The surface this binder covers is a patch of strands and adjoining loops on the But2 C-terminal domain-containing protein (ubiquitin 3 binding protein) from Pleosporales fungi. Acidic and basic side chains lie there among small nonpolar and aromatic ones. The binder is a helical miniprotein of 63 residues. All structures and outcomes here are computed, and no experiment backs them.

Target sequence: MQSLSGFLLGSATFFGFTFALPTSPLVTLDRRACSTVYPTSMIEVTPFYAGRTDRDFCVDSTKVRYAHFDIPSNAIGACQLEFIFPKGYSIGNVESSQLNVWKTDRPFDTINDTWSSSPQTTTHFGTVTLKSKPSEEARIIVNSGDCKSMRDFKFTIAENNRDATIAYEQQYPMTGPVAGMRIVHSC

Starting binder: MTLKELVKHFMEYFREQLKLLLRMLKKGKVDPGLIKFMLKRFERKMKQFYKNMKKALKKEKKK

Computed backbone of the complex, before any changes:
């Protein structure tokens, strides 16, 4: 009884871990899901100052943002820039504003660059509305491209309206549930 | 950065935040998400300012 029960429990325990296969193999099959990278820096730029603000995403008519990503050299396939928000995530969006996303020719240099002497935009990469969903995760895709060209971005308000503002707190891995911009690669 | 520069930068930040808040109140358009963001950012800026002030004071003591 003990040996048989112990063996069956031992086997059931191994089967239990292995039989989590519907979740484990499905999760393992989902391991082909993409890798993600997060900004290594974000810079807020206004006519009066430029400074690193990695957690405070905010753009308006006089406030733009630059982001830099370090994409692994072994990344395969396309890179996709997106925003992800947990259900019910708090986003400030005055005037129902849209966000313009641009690629730039280089990262912003907080020592030498200013509002008037900034990296050049090379490509309009997309326009999106940042909005969370009340009952599920929101995934907002900006665009995809060759990973070699997916390193430096500029974010601007789309509306020509003094009051238009988009703001949210970027959350990185290891600090809680992730929220905000990221690049998905190696799908 | 000197103590004077640290105070100047913080006061500039505070002035900018007050202007934004007053603009929202004047228009009667209070966005709860933006208010929450501003409060969180203010908390972080206060912590950063405190940390930088402590560092600057230690630097002055070593002189």
């Amino acid at each position: 009884m003990q040996s048989l029960s112990g063996f069956l429990l031992g086997s059931a325990t191994f089967f239990g871990f292995t039989f989590a296969l519907p979740t484990s193999p499905l999760v393992t099959l989902d391991r082909r899901a993409c890798s993600t990278v997060y900004p290594t820096s974000m810079i807020e730029v206004t006519p009066f100052y430029a400074g690193r603000t990695d957690r405070d995403f905010c753009v308006d008519s006089t406030k733009v943002r630059y982001a830099h990503f370090d994409i692994p050299s072994n990344a395969i396939g396309a890179c996709q820039l997106e925003f992800i928000f947990p259900k019910g995530y708090s986003i400030g969006n005055v005037e129902s504003s849209q966000l313009n996303v641009w690629k730039t020719d280089r990262p912003f240099d907080t020592i030498n660059d200013t509002w008037s002497s900034s990296p050049q935009t090379t490509t309009h990469f997309g326009t999106v509305t940042l909005k969370s969903k009340p009952s599920e995760e929101a995934r907002i895709i900006v665009n995809s491209g060759d990973c070699k060209s997916m390193r430096d971005f500029k974010f601007t308000i789309a509306e020509n309206n003094r009051d238009a503002t988009i703001a949210y707190e970027q959350q990185y891995p290891m600090t809680g549930p992730v929220a905000g911009m990221r690049i998905v690669h190696s799908c | 950065m000197t103590l004077k520069e640290l105070v100047k930068h913080f006061m500039e930040y505070f002035r900018e935040q007050l202007k934004l808040l007053l603009r929202m109140l004047k228009k009667g358009k209070v966005d709860p998400g933006l208010i929450k963001f501003m409060l969180k950012r203010f908390e972080r800026k206060m912590k950063q300012f405190y940390k930088n002030m402590k560092k600057a004071l230690k630097k002055e003591k070593k002189k």

At the outset, the binder's second helix lays Phe37 against target Asp56, Phe57, Cys58, Ala167 and Tyr168, with Arg41 and Arg44 reaching nearby carboxylates. Its first helix pairs Glu16 with target Lys63, and Arg23 and Lys27 with target Asp163. Each candidate adds mutations to the running best and is compared with it.

## Candidate 1: p.Lys29Leu/p.Gly33Thr/p.Arg41Asn

Binder Lys29, in the loop between the helices, forms a salt bridge with target Glu95. On the second helix, Gly33 grazes target Ser90, Ile91 and Gly92, while Arg41 pairs with target Glu44 and Asp56, close to the like charge of Lys63.

The modelled interaction gets weaker, and no reliable binding position emerges. Lost charge pairs could be responsible, as could a branched side chain where glycine allowed a close approach.

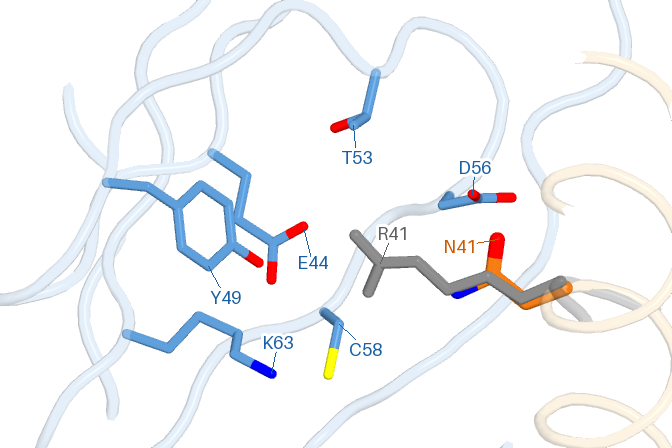
The site of p.Arg41Asn near target Glu44, Asp56 and Lys63, with the old side chain gray, the new one orange and target residues blue. Each close-up shows one of several predicted models, with close polar atoms joined by dashes; only those that persist from model to model count as bonds in the text.

## Candidate 2: p.Tyr13Trp/p.Lys40Arg/p.Asn52Gln

Neither Tyr13 on the binder's first helix nor Asn52 on its second has a lasting target contact. Lys40, also on the second, only brushes target Glu169.

Here the modelled interaction gets stronger, making this the running best. Trp13 rests on target Tyr49, and Arg40 forms a salt bridge with target Glu169 despite nearby Arg55. Gln52 has no partner. Binder Glu16 now lies against target Phe48 and Tyr49, and binder Gln17 hydrogen-bonds to Tyr49. The broader ring and the longer reach of arginine may both help, though their shares cannot be separated.

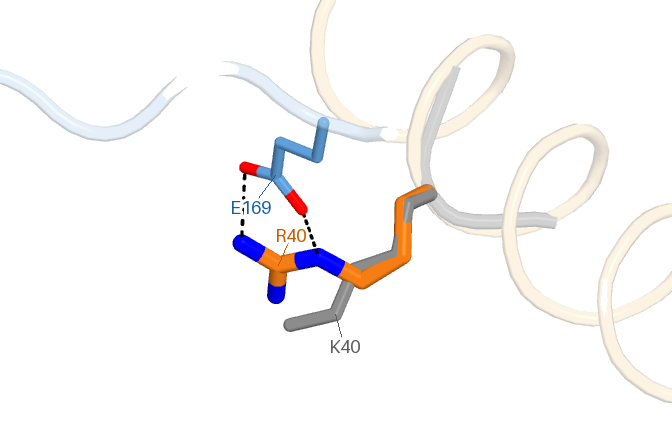
The p.Lys40Arg mutation beside target Glu169.

## Candidate 3: p.Glu16Met/p.Leu20Phe

Both positions face the target from the first helix, Glu16 touching target Phe48 and Tyr49, and Leu20 touching target Thr165.

The modelled interaction becomes much weaker, leaving the binder without a convincing placement. A rigid phenyl ring may not fit where leucine does, or methionine may be a poor substitute for the acid.

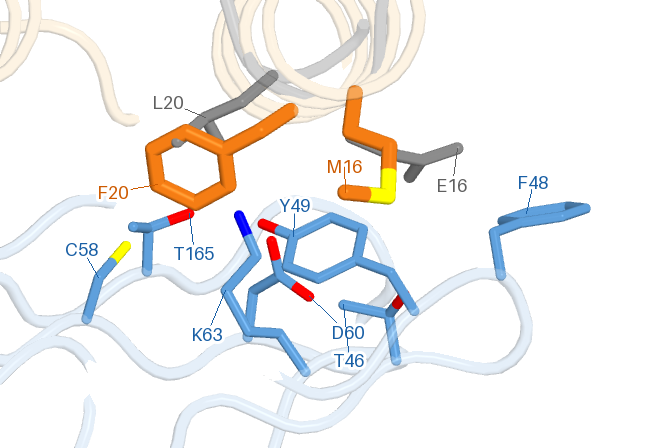
The p.Glu16Met/p.Leu20Phe positions with target Phe48, Tyr49, Lys63 and Thr165.

## Candidate 4: p.Gln17Lys/p.Gly33Asp/p.Lys36Ala

Binder Gln17 hydrogen-bonds to target Tyr49. Gly33 skims the target stretch from Ser90 to Gly92, and binder Lys36 leans on Ser90.

A weaker modelled interaction follows, with no dependable pose. Both candidates that give position 33 a side chain have lost ground, which suggests tight space there. Trimming Lys36 also removes a contact, however, and the part played by Lys17 is unresolved.

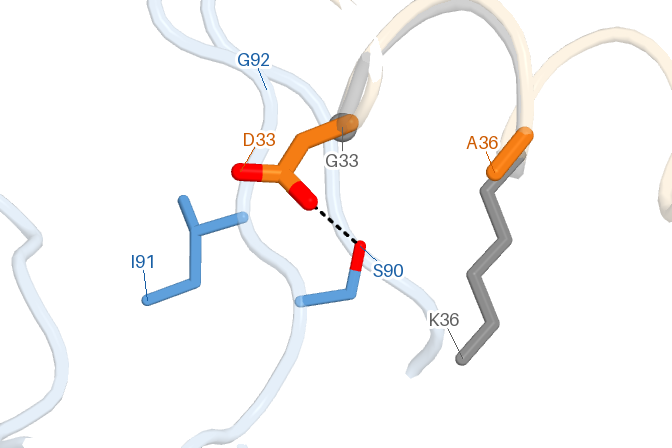
The p.Gly33Asp/p.Lys36Ala mutations next to target Ser90, Ile91 and Gly92.

## Candidate 5: p.His9Ala/p.Gln17Lys

On the binder's first helix, His9 makes no sustained contact, while Gln17 has its hydrogen bond to target Tyr49.

The modelled interaction gets much stronger, and this candidate becomes the running best. Lys17 forms a salt bridge with target Asp60 and a hydrogen bond to Thr165. Binder Ala9 and Met1 settle against target Tyr49, and Trp13 now lies on target Cys58 and Lys63. Binder Glu16 leaves the target's aromatic pair, and Leu20 leaves Thr165.

Plausibly, the small alanine lets the helix approach Tyr49 while lysine anchors it to an acid. Neither mutation is tested alone, but Lys17 is evidently acceptable in this setting, which shifts suspicion in candidate 4 toward positions 33 and 36.

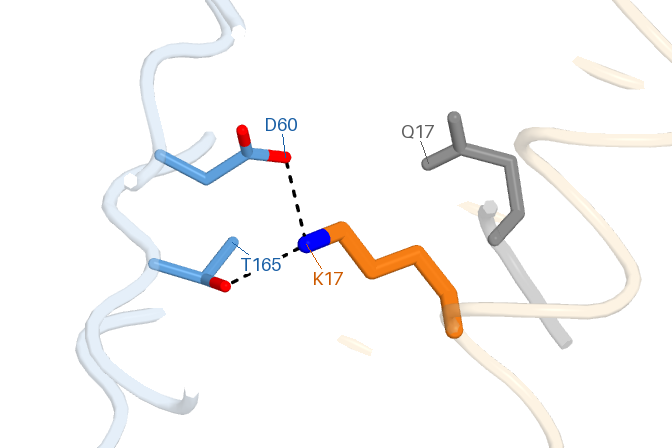
The p.Gln17Lys mutation with target Asp60 and Thr165.

## Candidate 6: p.Leu20Gln/p.Gln48Thr

Binder Leu20 now nestles against target Val94 and Asp163. Gln48, on the second helix, has no regular partner.

This pair weakens the modelled interaction. Gln20 hydrogen-bonds to target Thr165 and the backbone of Asp163, and binder Lys27 pairs with Asp163, while Thr48 stays out of contact. However, position 20 no longer touches Val94, and binder Trp13 comes away from target Cys58 and Lys63. The new polar bonds probably fail to repay the lost packing, since an amide can make similar bonds with water.

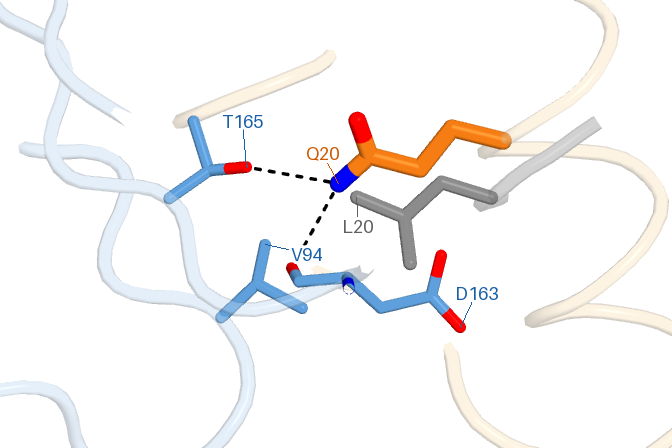
The p.Leu20Gln mutation among target Val94, Asp163 and Thr165.

## Candidate 7: p.Met24Trp/p.Arg41Asp

Met24, late in the binder's first helix, rests on target Val94. Arg41 holds its salt bridges to target Glu44 and Asp56.

The modelled interaction is far weaker, and the binder finds no settled position. Either mutation could explain this: tryptophan puts a large rigid ring in place of a flexible chain, and aspartate brings negative charge toward acidic neighbours.

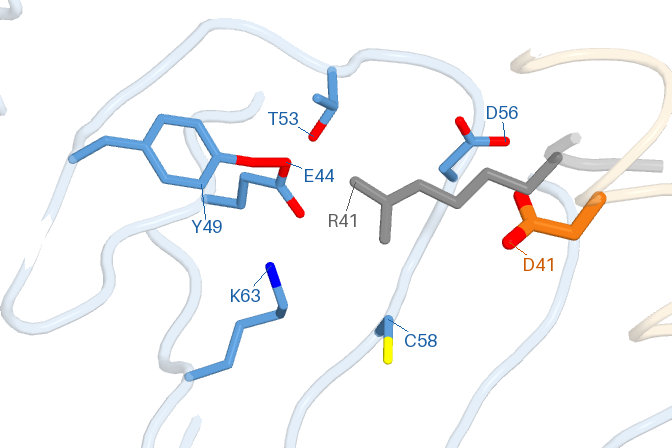
The site of p.Arg41Asp with target Glu44, Asp56, Cys58 and Lys63.

## Candidate 8: p.Leu18Arg/p.Met24Trp/p.Lys63Gln

Binder Leu18, on the first helix, and the binder's own terminal Lys63 have no stable contact with the target. Met24 touches target Val94.

Together these mutations weaken the modelled interaction greatly, and no pose can be trusted. Crowding by Trp24 is the simplest reading, although arginine at 18 might disturb the binder's own fold.

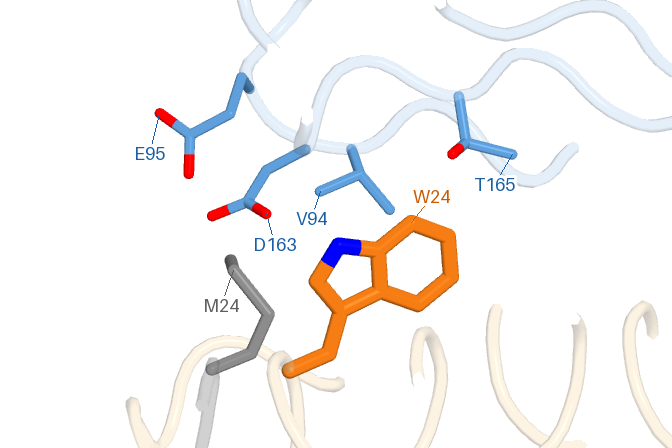
The p.Met24Trp position near target Val94, Glu95, Asp163 and Thr165.

## Candidate 9: p.Met24Trp/p.Leu34Met/p.Lys45Ser

Binder Met24 covers target Val94. On the second helix, Leu34 lightly meets target Gly92, Val94, Thr165 and Ala167, and Lys45 just reaches target Thr53.

The modelled interaction gets much weaker, with the binder's placement uncertain. Positions 24 and 34 both border Val94, so reshaping them together may spoil the fit around it.

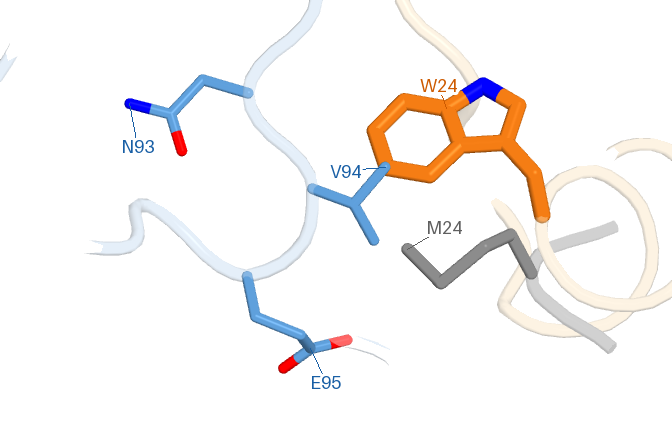
The site of p.Met24Trp beside target Asn93, Val94 and Glu95.

## Candidate 10: p.Arg41Asp/p.Gln48Thr

Binder Arg41 lies against target Asp56 and pairs with both it and Glu44, whereas Gln48 contacts nothing consistently.

The result is a far weaker modelled interaction and no credible pose. Candidate 6 keeps a pose while carrying Thr48, so the charge reversal at 41 is the likelier cause.

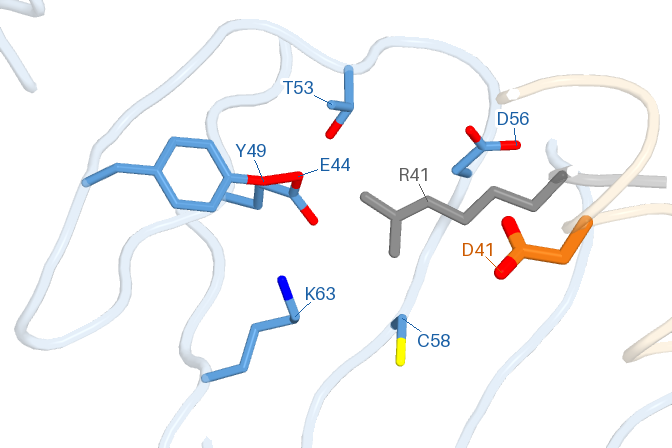
The p.Arg41Asp position facing target Glu44, Asp56 and Lys63.

## Candidate 11: p.Ile35Val/p.Arg41Asp/p.Lys45Ser

All of these lie on the binder's second helix. Ile35 has no persistent target contact, Arg41 bridges target Glu44 and Asp56, and Lys45 grazes target Thr53.

The modelled interaction gets weaker, and the binder shifts. Asp41 pairs with target Lys63 and touches Cys58, but sits near the like charges of Glu44 and Asp60. Ser45 brushes target Phe48, Tyr49 and Lys63, and Val35 remains without a partner. Binder Ala9 moves to target Pro47, and Phe10 and Trp13 meet Phe48, while Met1 and Ala9 leave Tyr49 and Trp13 leaves Cys58. Aspartate thus finds a positive partner, apparently at the cost of a better arrangement.

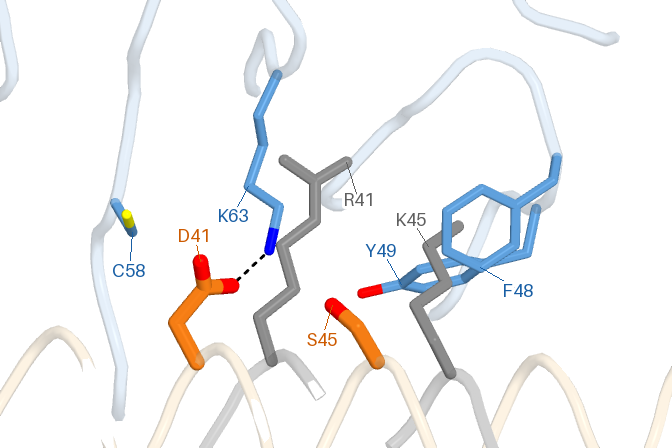
The p.Arg41Asp/p.Lys45Ser mutations with target Phe48, Tyr49, Cys58 and Lys63.

## Candidate 12: p.Met11Glu/p.Met24Trp/p.Lys45Ser

Binder Met11, on the first helix, does not regularly meet the target. Met24 sits on target Val94, and Lys45 makes slight contact with Thr53.

The modelled interaction weakens sharply, and no clear placement survives. Bulk at 24 is again suspect, though a charge at 11 could also unsettle the binder's helices.

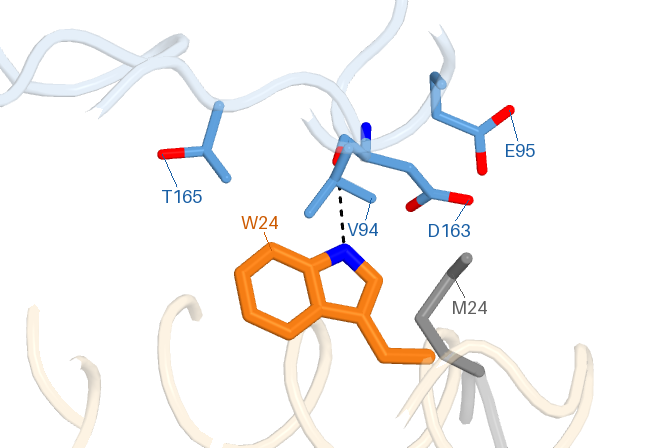
The p.Met24Trp mutation near target Val94, Glu95, Asp163 and Thr165.

## Candidate 13: p.Glu16Gln/p.Leu34Met

In the running best, binder Glu16 has no enduring target contact. Leu34 sits at the edge of contact with target Gly92, Val94, Thr165 and Ala167.

The modelled interaction gets far weaker. Met34 presses more fully on those same residues, binder Lys27 pairs with target Glu95 and Asp163, and Gln16 has no partner. Yet binder Met1 and Ala9 lose target Tyr49, Trp13 loses Cys58, and Lys17 comes near the positive charge of target Lys63. Methionine may tilt the first helix away, or Glu16 may have offset nearby positive charges. The contacts do not decide between these explanations.

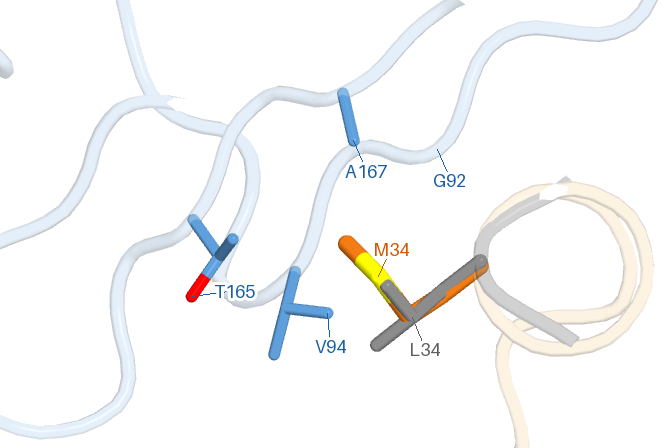
The p.Leu34Met mutation among target Gly92, Val94, Thr165 and Ala167.

## Candidate 14: p.Lys4Glu/p.Met24Trp/p.Lys45Ser

Lys4, early in the binder's first helix, has no fixed partner on the target. Met24 lies over target Val94, and Lys45 skims Thr53.

Once more the modelled interaction is much weaker, without a reliable pose. Trp24 is never tested alone, but every candidate carrying it ends this way whatever its companions, which points to limited room beside Val94.

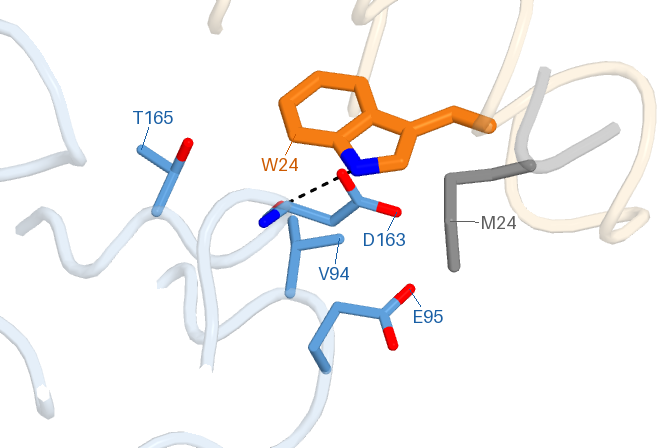
The site of p.Met24Trp with target Val94, Glu95, Asp163 and Thr165.

## Candidate 15: p.Phe14Ile/p.Arg41Asp/p.Arg44Lys

Phe14, on the binder's first helix, makes no lasting target contact. Binder Arg41 pairs with target Glu44 and Asp56, and binder Arg44 with target Asp56 and Glu169, near Arg55.

These mutations leave the modelled interaction far weaker and the pose undetermined. The result fits the other losses with Asp41, so it says little about isoleucine at 14 or lysine at 44.

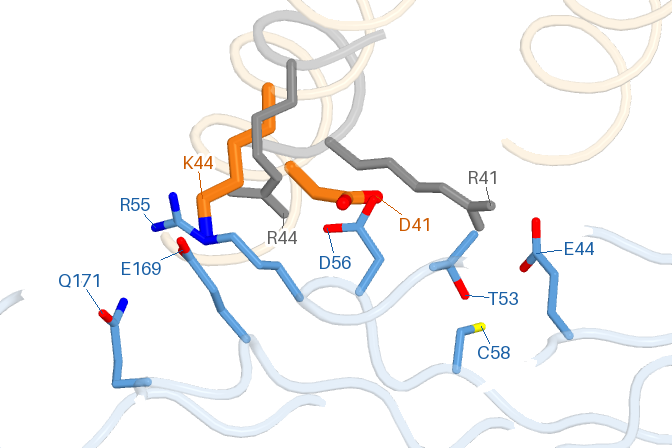
The p.Arg41Asp/p.Arg44Lys positions with target Glu44, Arg55, Asp56 and Glu169.

## What the predictions favor

The best design overall is candidate 5, carrying p.His9Ala/p.Tyr13Trp/p.Gln17Lys/p.Lys40Arg/p.Asn52Gln. Its interface is predicted with confidence, and its modelled interaction is much stronger than that of the starting binder.

Final binder: MTLKELVKAFMEWFREKLKLLLRMLKKGKVDPGLIKFMLRRFERKMKQFYKQMKKALKKEKKK

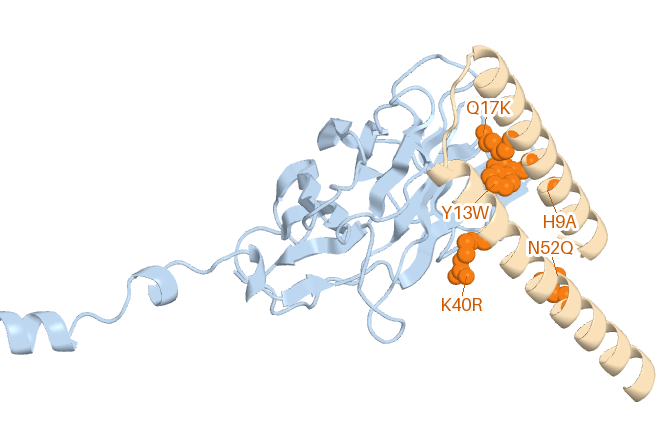
The whole final complex, with the target pale blue, the binder pale orange and side chains that differ from the start as orange spheres.

On the binder's second helix, the predictions favor long positive side chains: Arg40, Arg41 and Arg44 serve the acidic patch of target Glu44, Asp56 and Glu169. Binder Phe37, never varied, supplies an aromatic contact across the strands. On the first helix, they favor small Ala9 against target Tyr49, broad Trp13 over target Cys58 and Lys63, and Lys17 reaching target Asp60. Around target Val94, they favor the moderate nonpolar shapes of binder Leu20, Met24 and Leu34.

The binder changes to avoid are an acid or short amide at 41, tryptophan at 24, an aromatic or polar residue at 20, and a side chain at 33. Replacing Glu16 or Leu34 also calls for caution. All of these warnings come from combined mutations, and those at 24 and 41 have the most repeated support. Added contacts in one spot appear to help only when the first helix stays seated on the target.